# Mutating a minibinder against bacterial alanine transaminase

Our target is a bacterial alanine transaminase, an enzyme that transfers an amino group between alanine and 2-oxoglutarate.

Here is the target sequence: MISPGGRLYEQREAAYEGFRAIPGISCVKPMGALYLFPKVDVKRYNIKDDQKFLLDFLTEKKVLMVQGTGFNWPAPDHFRVVFLPTVEEIKSVAQRMAEFLKEYRQ

And here is our starting minibinder, 65 residues long: GPDYEAKLRQLAEKAKDNEKGMRQFLRIMSEIQRRIDDPQEFKAVFKKHAEKNPEVAAFFRIFFQ

Modelled complex:
């Protein structure tokens, strides 16, 4: 029998550590099991269109996120990773975002 | 997983030639995710949107294949 609590803890730690290591990115440690909801410093990266950022990231790094404004978030600076990824996928997403943002400006 | 990565590659290729359709796909996805966490219910609701919106249907088929 798999230990459910261990996987959730590991996913939260991976998201928290991976995203907060990226300049201009913060991620609140999730209270529930289901959300990876990083905040992007849009001023740092000159992001003016949250959907364009998502399209650019999908195109270049093959990571799909959705904009927080579709969840009634009042600012276009939060994004949700679609699906609950494994620990390995969380680490890969964070690494791909770090690589993408090194040269990204809108 | 690996099947998910293949789907994202197909989405990215499709989006290159139809940015408007992909933007609408993203908007619908975020709106449904606000209310629905169950994968089967999510797919069923999204399918109804795709049936009403031809520019979204191609992206729906790729993502839910």
């Amino acid at each position: 029998m798999i230990s459910p609590g261990g996987r959730l803890y590991e996913q939260r730690e991976a998201a928290y550590e991976g995203f907060r290591a990226i300049p201009g990115i913060s991620c609140v440690k999730p209270m529930g099991a289901l959300y990876l909801f990083p905040k992007v410093d849009v001023k740092r990266y000159n992001i003016k269109d949250d959907q364009k950022f998502l399209l650019d990231f999908l195109t270049e790094k093959k990571v799909l996120m959705v904009q927080g404004t579709g969840f009634n978030w009042p600012a276009p600076d939060h994004f949700r990773v679609v699906f609950l990824p494994t620990v390995e996928e969380i680490k890969s997403v964070a690494q791909r975002m770090a690589e993408f943002l090194k040269e990204y400006r809108q | 997983g690996p099947d998910y990565e293949a789907k994202l590659r197909q989405l990215a290729e499709k989006a290159k030639d139809n940015e408007k359709g992909m933007r609408q796909f993203l908007r619908i996805m975020s709106e449904i995710q606000r209310r629905i966490d169950d994968p089967q219910e999510f797919k069923a609701v999204f399918k109804k949107h795709a049936e009403k919106n031809p520019e979204v249907a191609a992206f729906f088929r790729i993502f839910f294949q």

The site on the target is a hydrophobic patch running from Leu54, Leu55 and Leu58 on a helix, across Leu64 and Val66, to Val82 and Phe83. Polar residues line its edges, including Asp49, Gln51, Lys62, Glu89 and Arg96. The binder meets it mainly with its first two helices.

Every structure and every change in binding you will hear about is a computed prediction, unconfirmed by measurement. Each variant is made from the current lead, the best design so far, and ranked against it.

## The binder's second helix and its surroundings

We begin with Met22 to Val. The binder's methionine rests on target Leu55. This variant ranks worse, and the model cannot place it with confidence. Valine branches close to the backbone and is a poor helix former, which may be the trouble.

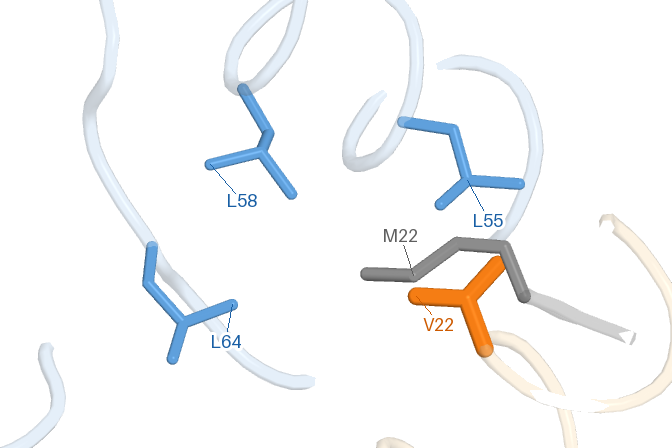
Met22 to Val near target Leu55, Leu58 and Leu64, with the old side chain gray, the new one orange and target residues blue. Only one of the repeated predictions is pictured each time, with dashes for its possible hydrogen bonds; a bond that most other predictions lack is treated as absent in the text.

Now two mutations together, Lys16 to Phe and Arg23 to Phe. Lys16 only grazes target Thr59, while Arg23 forms a salt bridge with target Asp49, hydrogen-bonds to the Gln51 backbone and lies against Gln51 and Leu55. The pair ranks far worse, with no reliable binding mode. Phenylalanine cannot supply arginine's polar bonds, though either mutation could be responsible.

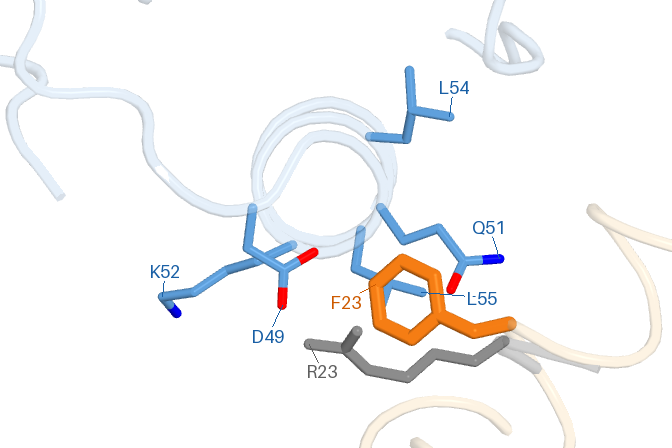
Arg23 to Phe, laid onto the earlier design's pose, by target Asp49, Gln51 and Leu55.

What about Gln33 to Glu? The glutamine lies against target Phe71. We get a worse ranking and an uncertain placement. The shape hardly changes, so I suspect a negative charge is unwelcome beside that aromatic ring.

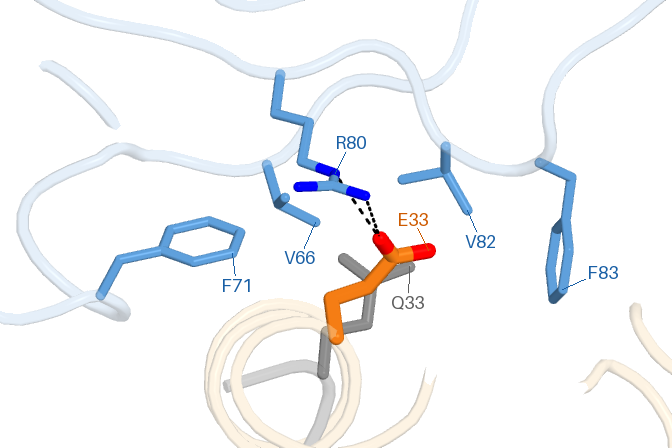
Gln33 to Glu near target Phe71, Arg80 and Val82.

Leu26 to Arg alters a side chain that sits on target Leu54 and Leu55. It ranks far worse, and no convincing complex emerges. Burying a charge among leucines probably costs too much, since it must give up its water.

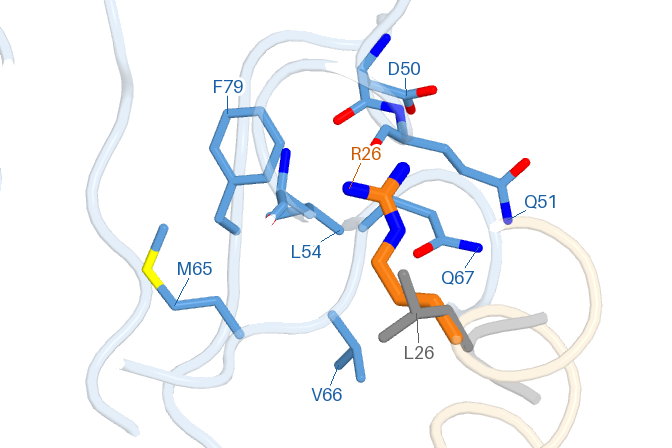
Leu26 to Arg, laid onto the earlier design's pose, near target Gln51, Leu54 and Val66.

With Glu19 to Asp, we shorten another residue that touches target Leu55. The ranking is worse and the binder's position doubtful. Aspartate keeps the charge but perhaps offers too little carbon chain to cover the leucine.

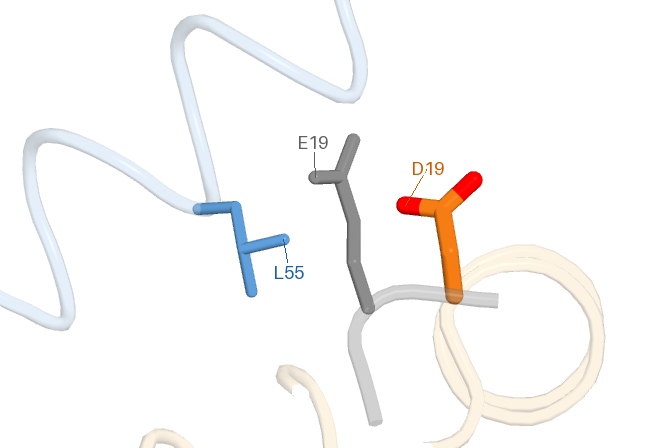
Glu19 to Asp beside target Leu55.

Arg27 to Ser changes a residue that just brushes target Gln51 and Gln67. This ranks about the same, so the starting design remains the lead. The serine hydrogen-bonds to Gln51, apparently without adding much.

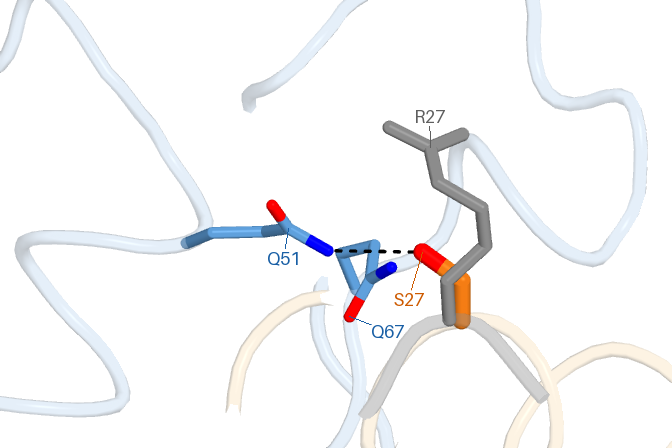
Arg27 to Ser with target Gln51 and Gln67.

Next we combine Met29 to Tyr with Ile62 to Leu. Met29 lies across target Leu64, Val66 and Val82, and the binder's Ile62, in its fourth helix, has no lasting contact with the target. The variant ranks far better, and both mutations go into the current lead.

Tyr29 covers Val66 and Val82, while the new Leu62 still makes no stable contact. Elsewhere, binder Tyr4 and Lys7 pick up target Glu89 and Phe83, and binder Glu5 comes close to the like-charged Glu89. Binder Leu8 loses target Leu58, and Leu26 loses target Leu54 and Leu55. The binder seems to settle differently, but we cannot divide the credit between the mutations.

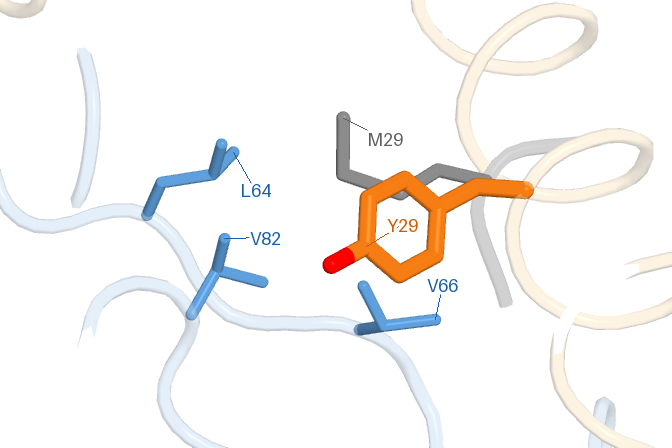
Met29 to Tyr against target Leu64, Val66 and Val82.

## Around target Lys62 and Asp49

In the first helix, Ala12 to Val enlarges a side chain facing target Leu58 and Lys62. It ranks worse. Valine keeps both partners and adds target Thr59, but binder Tyr4 and Lys7 lose the contacts they have just gained, and binder Arg9 approaches the positive Lys62. The extra bulk may nudge the helix out of place.

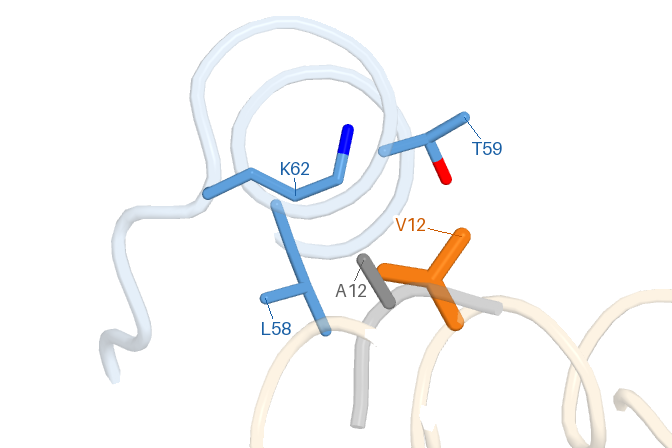
Ala12 to Val with target Leu58, Thr59 and Lys62.

Take Glu5 to Gly together with Arg23 to Gln. Glu5 forms a salt bridge with target Arg96, near Glu89. Arg23 pairs with target Asp49, touches Leu55 and now hydrogen-bonds to both the backbone and side chain of Gln51. The result ranks far worse, with no dependable structure for the complex. Both salt bridges become impossible, and glycine may also loosen the helix.

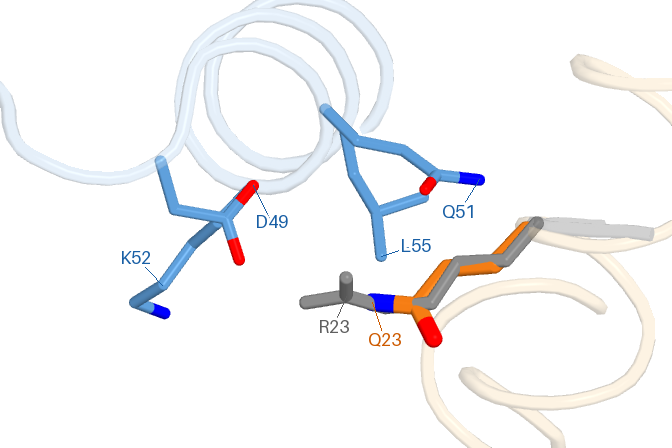
Arg23 to Gln near target Asp49, Gln51 and Leu55.

Arg23 to Asn changes that same partner of target Asp49 and Gln51 on its own. It too ranks far worse, and the model finds no clear placement. Here the loss belongs to position 23, presumably because asparagine lacks both the reach and the charge.

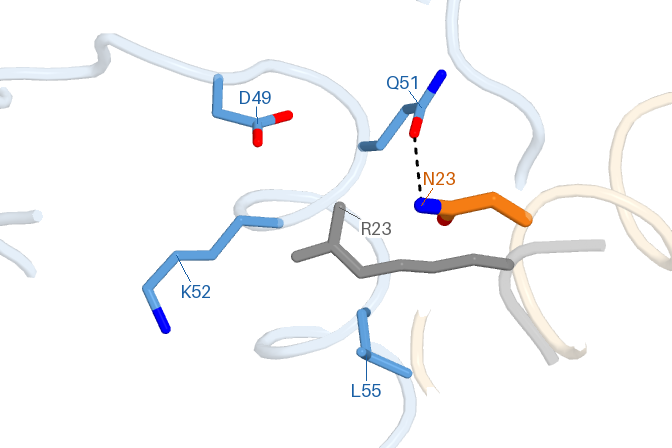
Arg23 to Asn near target Asp49, Gln51 and Lys52.

Then comes Leu8 to Asn, at a residue resting on target Lys62 and Phe83. This one ranks better and becomes the current lead. Asn8 touches target Lys62 and Val63 and hydrogen-bonds to the backbone of Leu64. Binder Tyr4, Met22 and Leu26 gain target Val93, Leu64 and Val66 respectively, while binder Arg34 loses a hydrogen bond to the target Gly70 backbone. My reading is that the amide satisfies a backbone group that leucine cannot bond to.

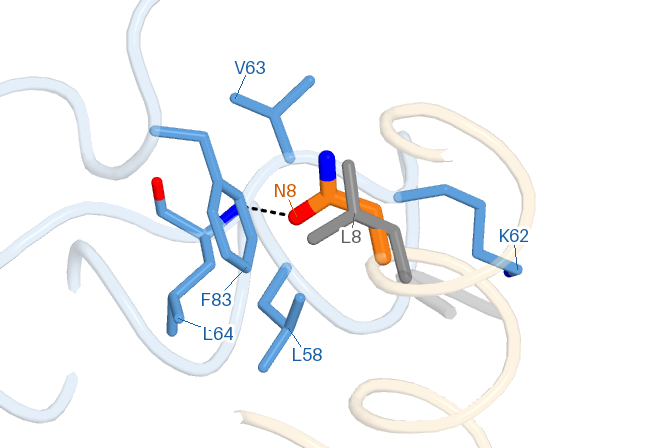
Leu8 to Asn beside target Lys62, Val63, Leu64 and Phe83.

## Across the leucine patch and toward target Phe83

Met22 to Tyr puts a ring where methionine now touches target Leu55 and Leu64. The ranking is essentially unchanged, and the lead keeps methionine. Tyrosine lies against target Leu54, Leu55 and Leu58 and hydrogen-bonds to the backbone of the first two, while binder Arg23 slips off Leu55. So there appears to be room here, but no reward for filling it.

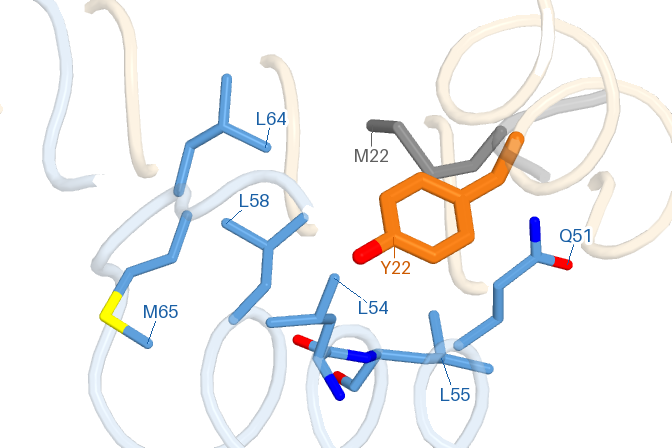
Met22 to Tyr among target Leu54, Leu55 and Leu58.

We return to Arg23 to Asn, now with Asn8 in the binder and the arginine still bonded to target Asp49 and Gln51. The variant ranks worse. This time we can see the asparagine, which merely touches Gln51, with the salt bridge and hydrogen bonds gone. That supports the idea that length and charge matter here.

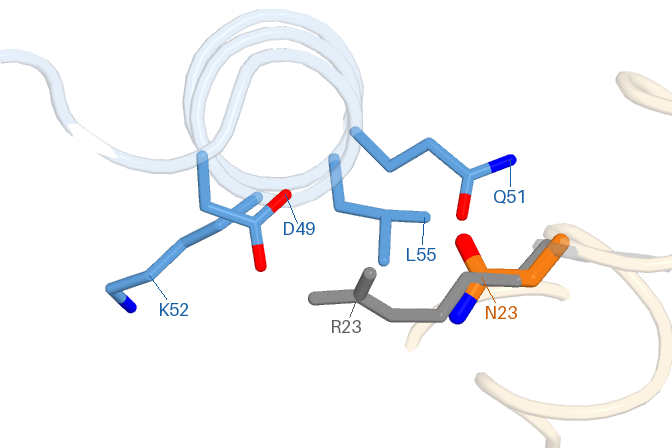
Arg23 to Asn on the Asn8 design, with target Asp49, Gln51 and Leu55.

Consider Asn8 to Asp along with Ala12 to Ile. Asn8 holds the target Leu64 backbone, and Ala12 faces target Leu58 and Lys62. Together they rank far worse, leaving the binding mode unresolved. Aspartate cannot donate a side-chain hydrogen bond as asparagine can, and isoleucine is bulkier still than valine, so both are suspects.

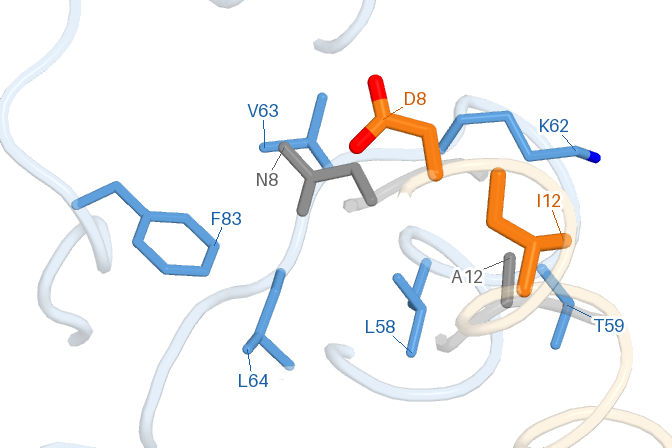
Asn8 to Asp and Ala12 to Ile, laid onto the earlier design's pose, near target Leu58, Lys62 and Leu64.

Tyr4 to Leu replaces a ring spanning target Phe83, Pro85, Glu89 and Val93. A worse ranking follows. Leucine retains only Phe83, binder Met22 loses target Leu64, and binder Asn8 moves its backbone hydrogen bond from target Leu64 to Lys62. The broad ring probably helps hold this helix in position.

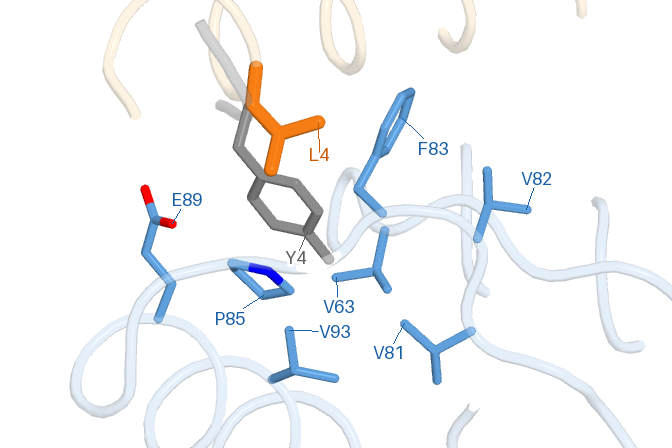
Tyr4 to Leu by target Phe83, Pro85, Glu89 and Val93.

Now we pair Met22 to Arg with Leu26 to Met. Met22 contacts target Leu55 and Leu64, and Leu26 contacts target Val66. This ranks far worse, and the predicted placement is unreliable. A charge on the leucine patch is a plausible cause, although neither mutation is tested alone.

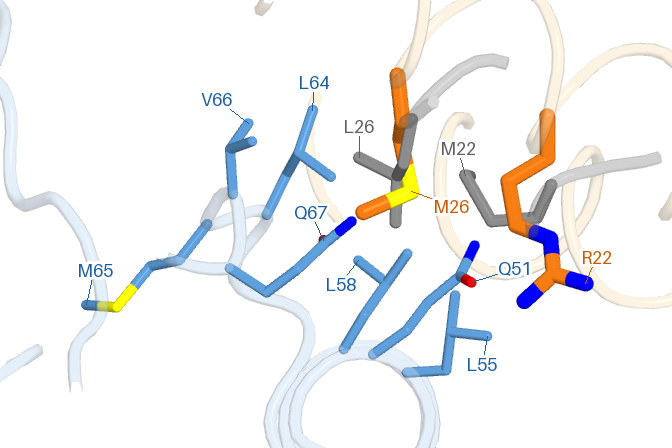
Met22 to Arg and Leu26 to Met near target Leu55, Leu64 and Val66.

Another pair is Tyr4 to Arg and Asn8 to Ala, changing the ring over target Phe83 and the amide bonded to target Leu64. The combination ranks worse. Arg4 forms a salt bridge with target Glu89 and touches Phe83 and Pro85, but misses Val93. Ala8 touches only target Lys62, and binder Lys7 and Met22 lose target Phe83 and Leu64. The new salt bridge apparently does not cover those losses.

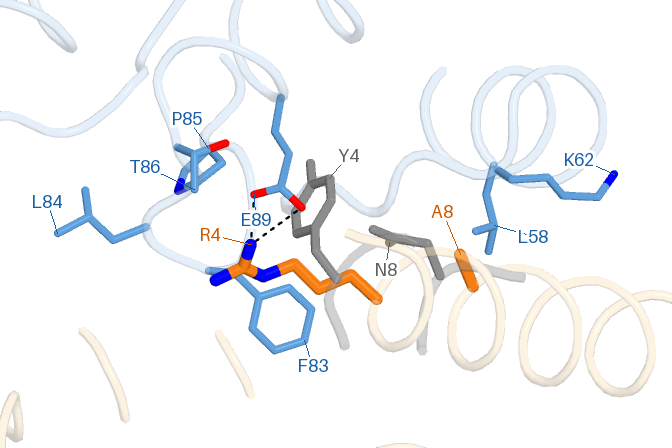
Tyr4 to Arg and Asn8 to Ala with target Lys62, Phe83, Pro85 and Glu89.

Met22 to Ala trims the side chain lying on target Leu55 and Leu64. It ranks better and takes over as the current lead. Alanine keeps only Leu55, which binder Leu26 now reaches as Glu19 and Arg23 let go. Size alone cannot explain this, since valine ranks worse and tyrosine ties. Alanine's strong preference for helices may contribute, but the contacts do not settle it.

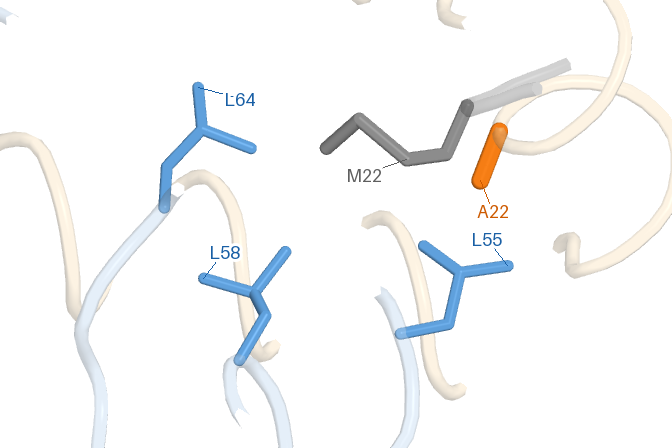
Met22 to Ala near target Leu55, Leu58 and Leu64.

## The whole interface

Our best design carries Leu8 to Asn, Met22 to Ala, Met29 to Tyr and Ile62 to Leu. It ranks far better than the start, and its interface is predicted with confidence.

Its sequence is: GPDYEAKNRQLAEKAKDNEKGARQFLRIYSEIQRRIDDPQEFKAVFKKHAEKNPEVAAFFRLFFQ

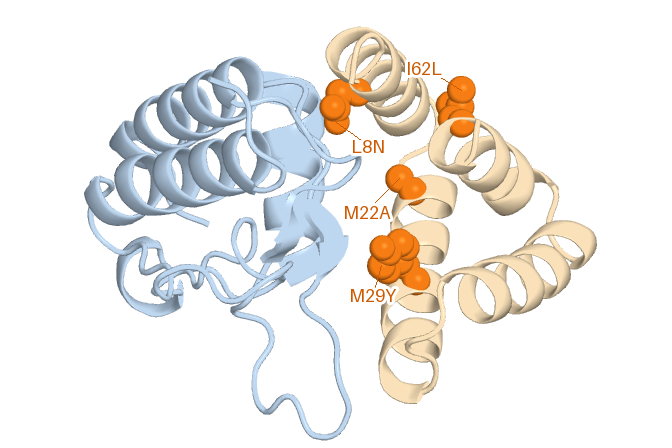
The final complex, with the target pale blue, the binder pale orange and side chains that differ from the start as orange spheres.

So what does this target want from a binder? The predictions favor a hydrophobic center, with binder Leu26 on target Leu54 and Leu55, Tyr29 on Val66, and Phe63 on Leu64, Val82 and Phe83. Tyr29 is supported only in combination with binder Leu62, and Phe63 is never varied. Alanine is the preferred side chain among those tried at binder positions 12 and 22.

Around that center, the predictions favor a broad aromatic ring at binder position 4, a neutral amide at 8 to bond to the target Leu64 backbone, and a long, positive arginine at 23 for target Asp49 and Gln51. Binder Glu5 keeps its salt bridge to target Arg96, though its worth is never isolated.

They argue against arginine on the leucine patch, valine at binder positions 12 or 22, and giving up Arg23. In the starting design, they also disfavor shortening Glu19 or putting a negative charge at position 33. And extra contacts alone, as Val12 and Tyr22 show, do not guarantee stronger predicted binding.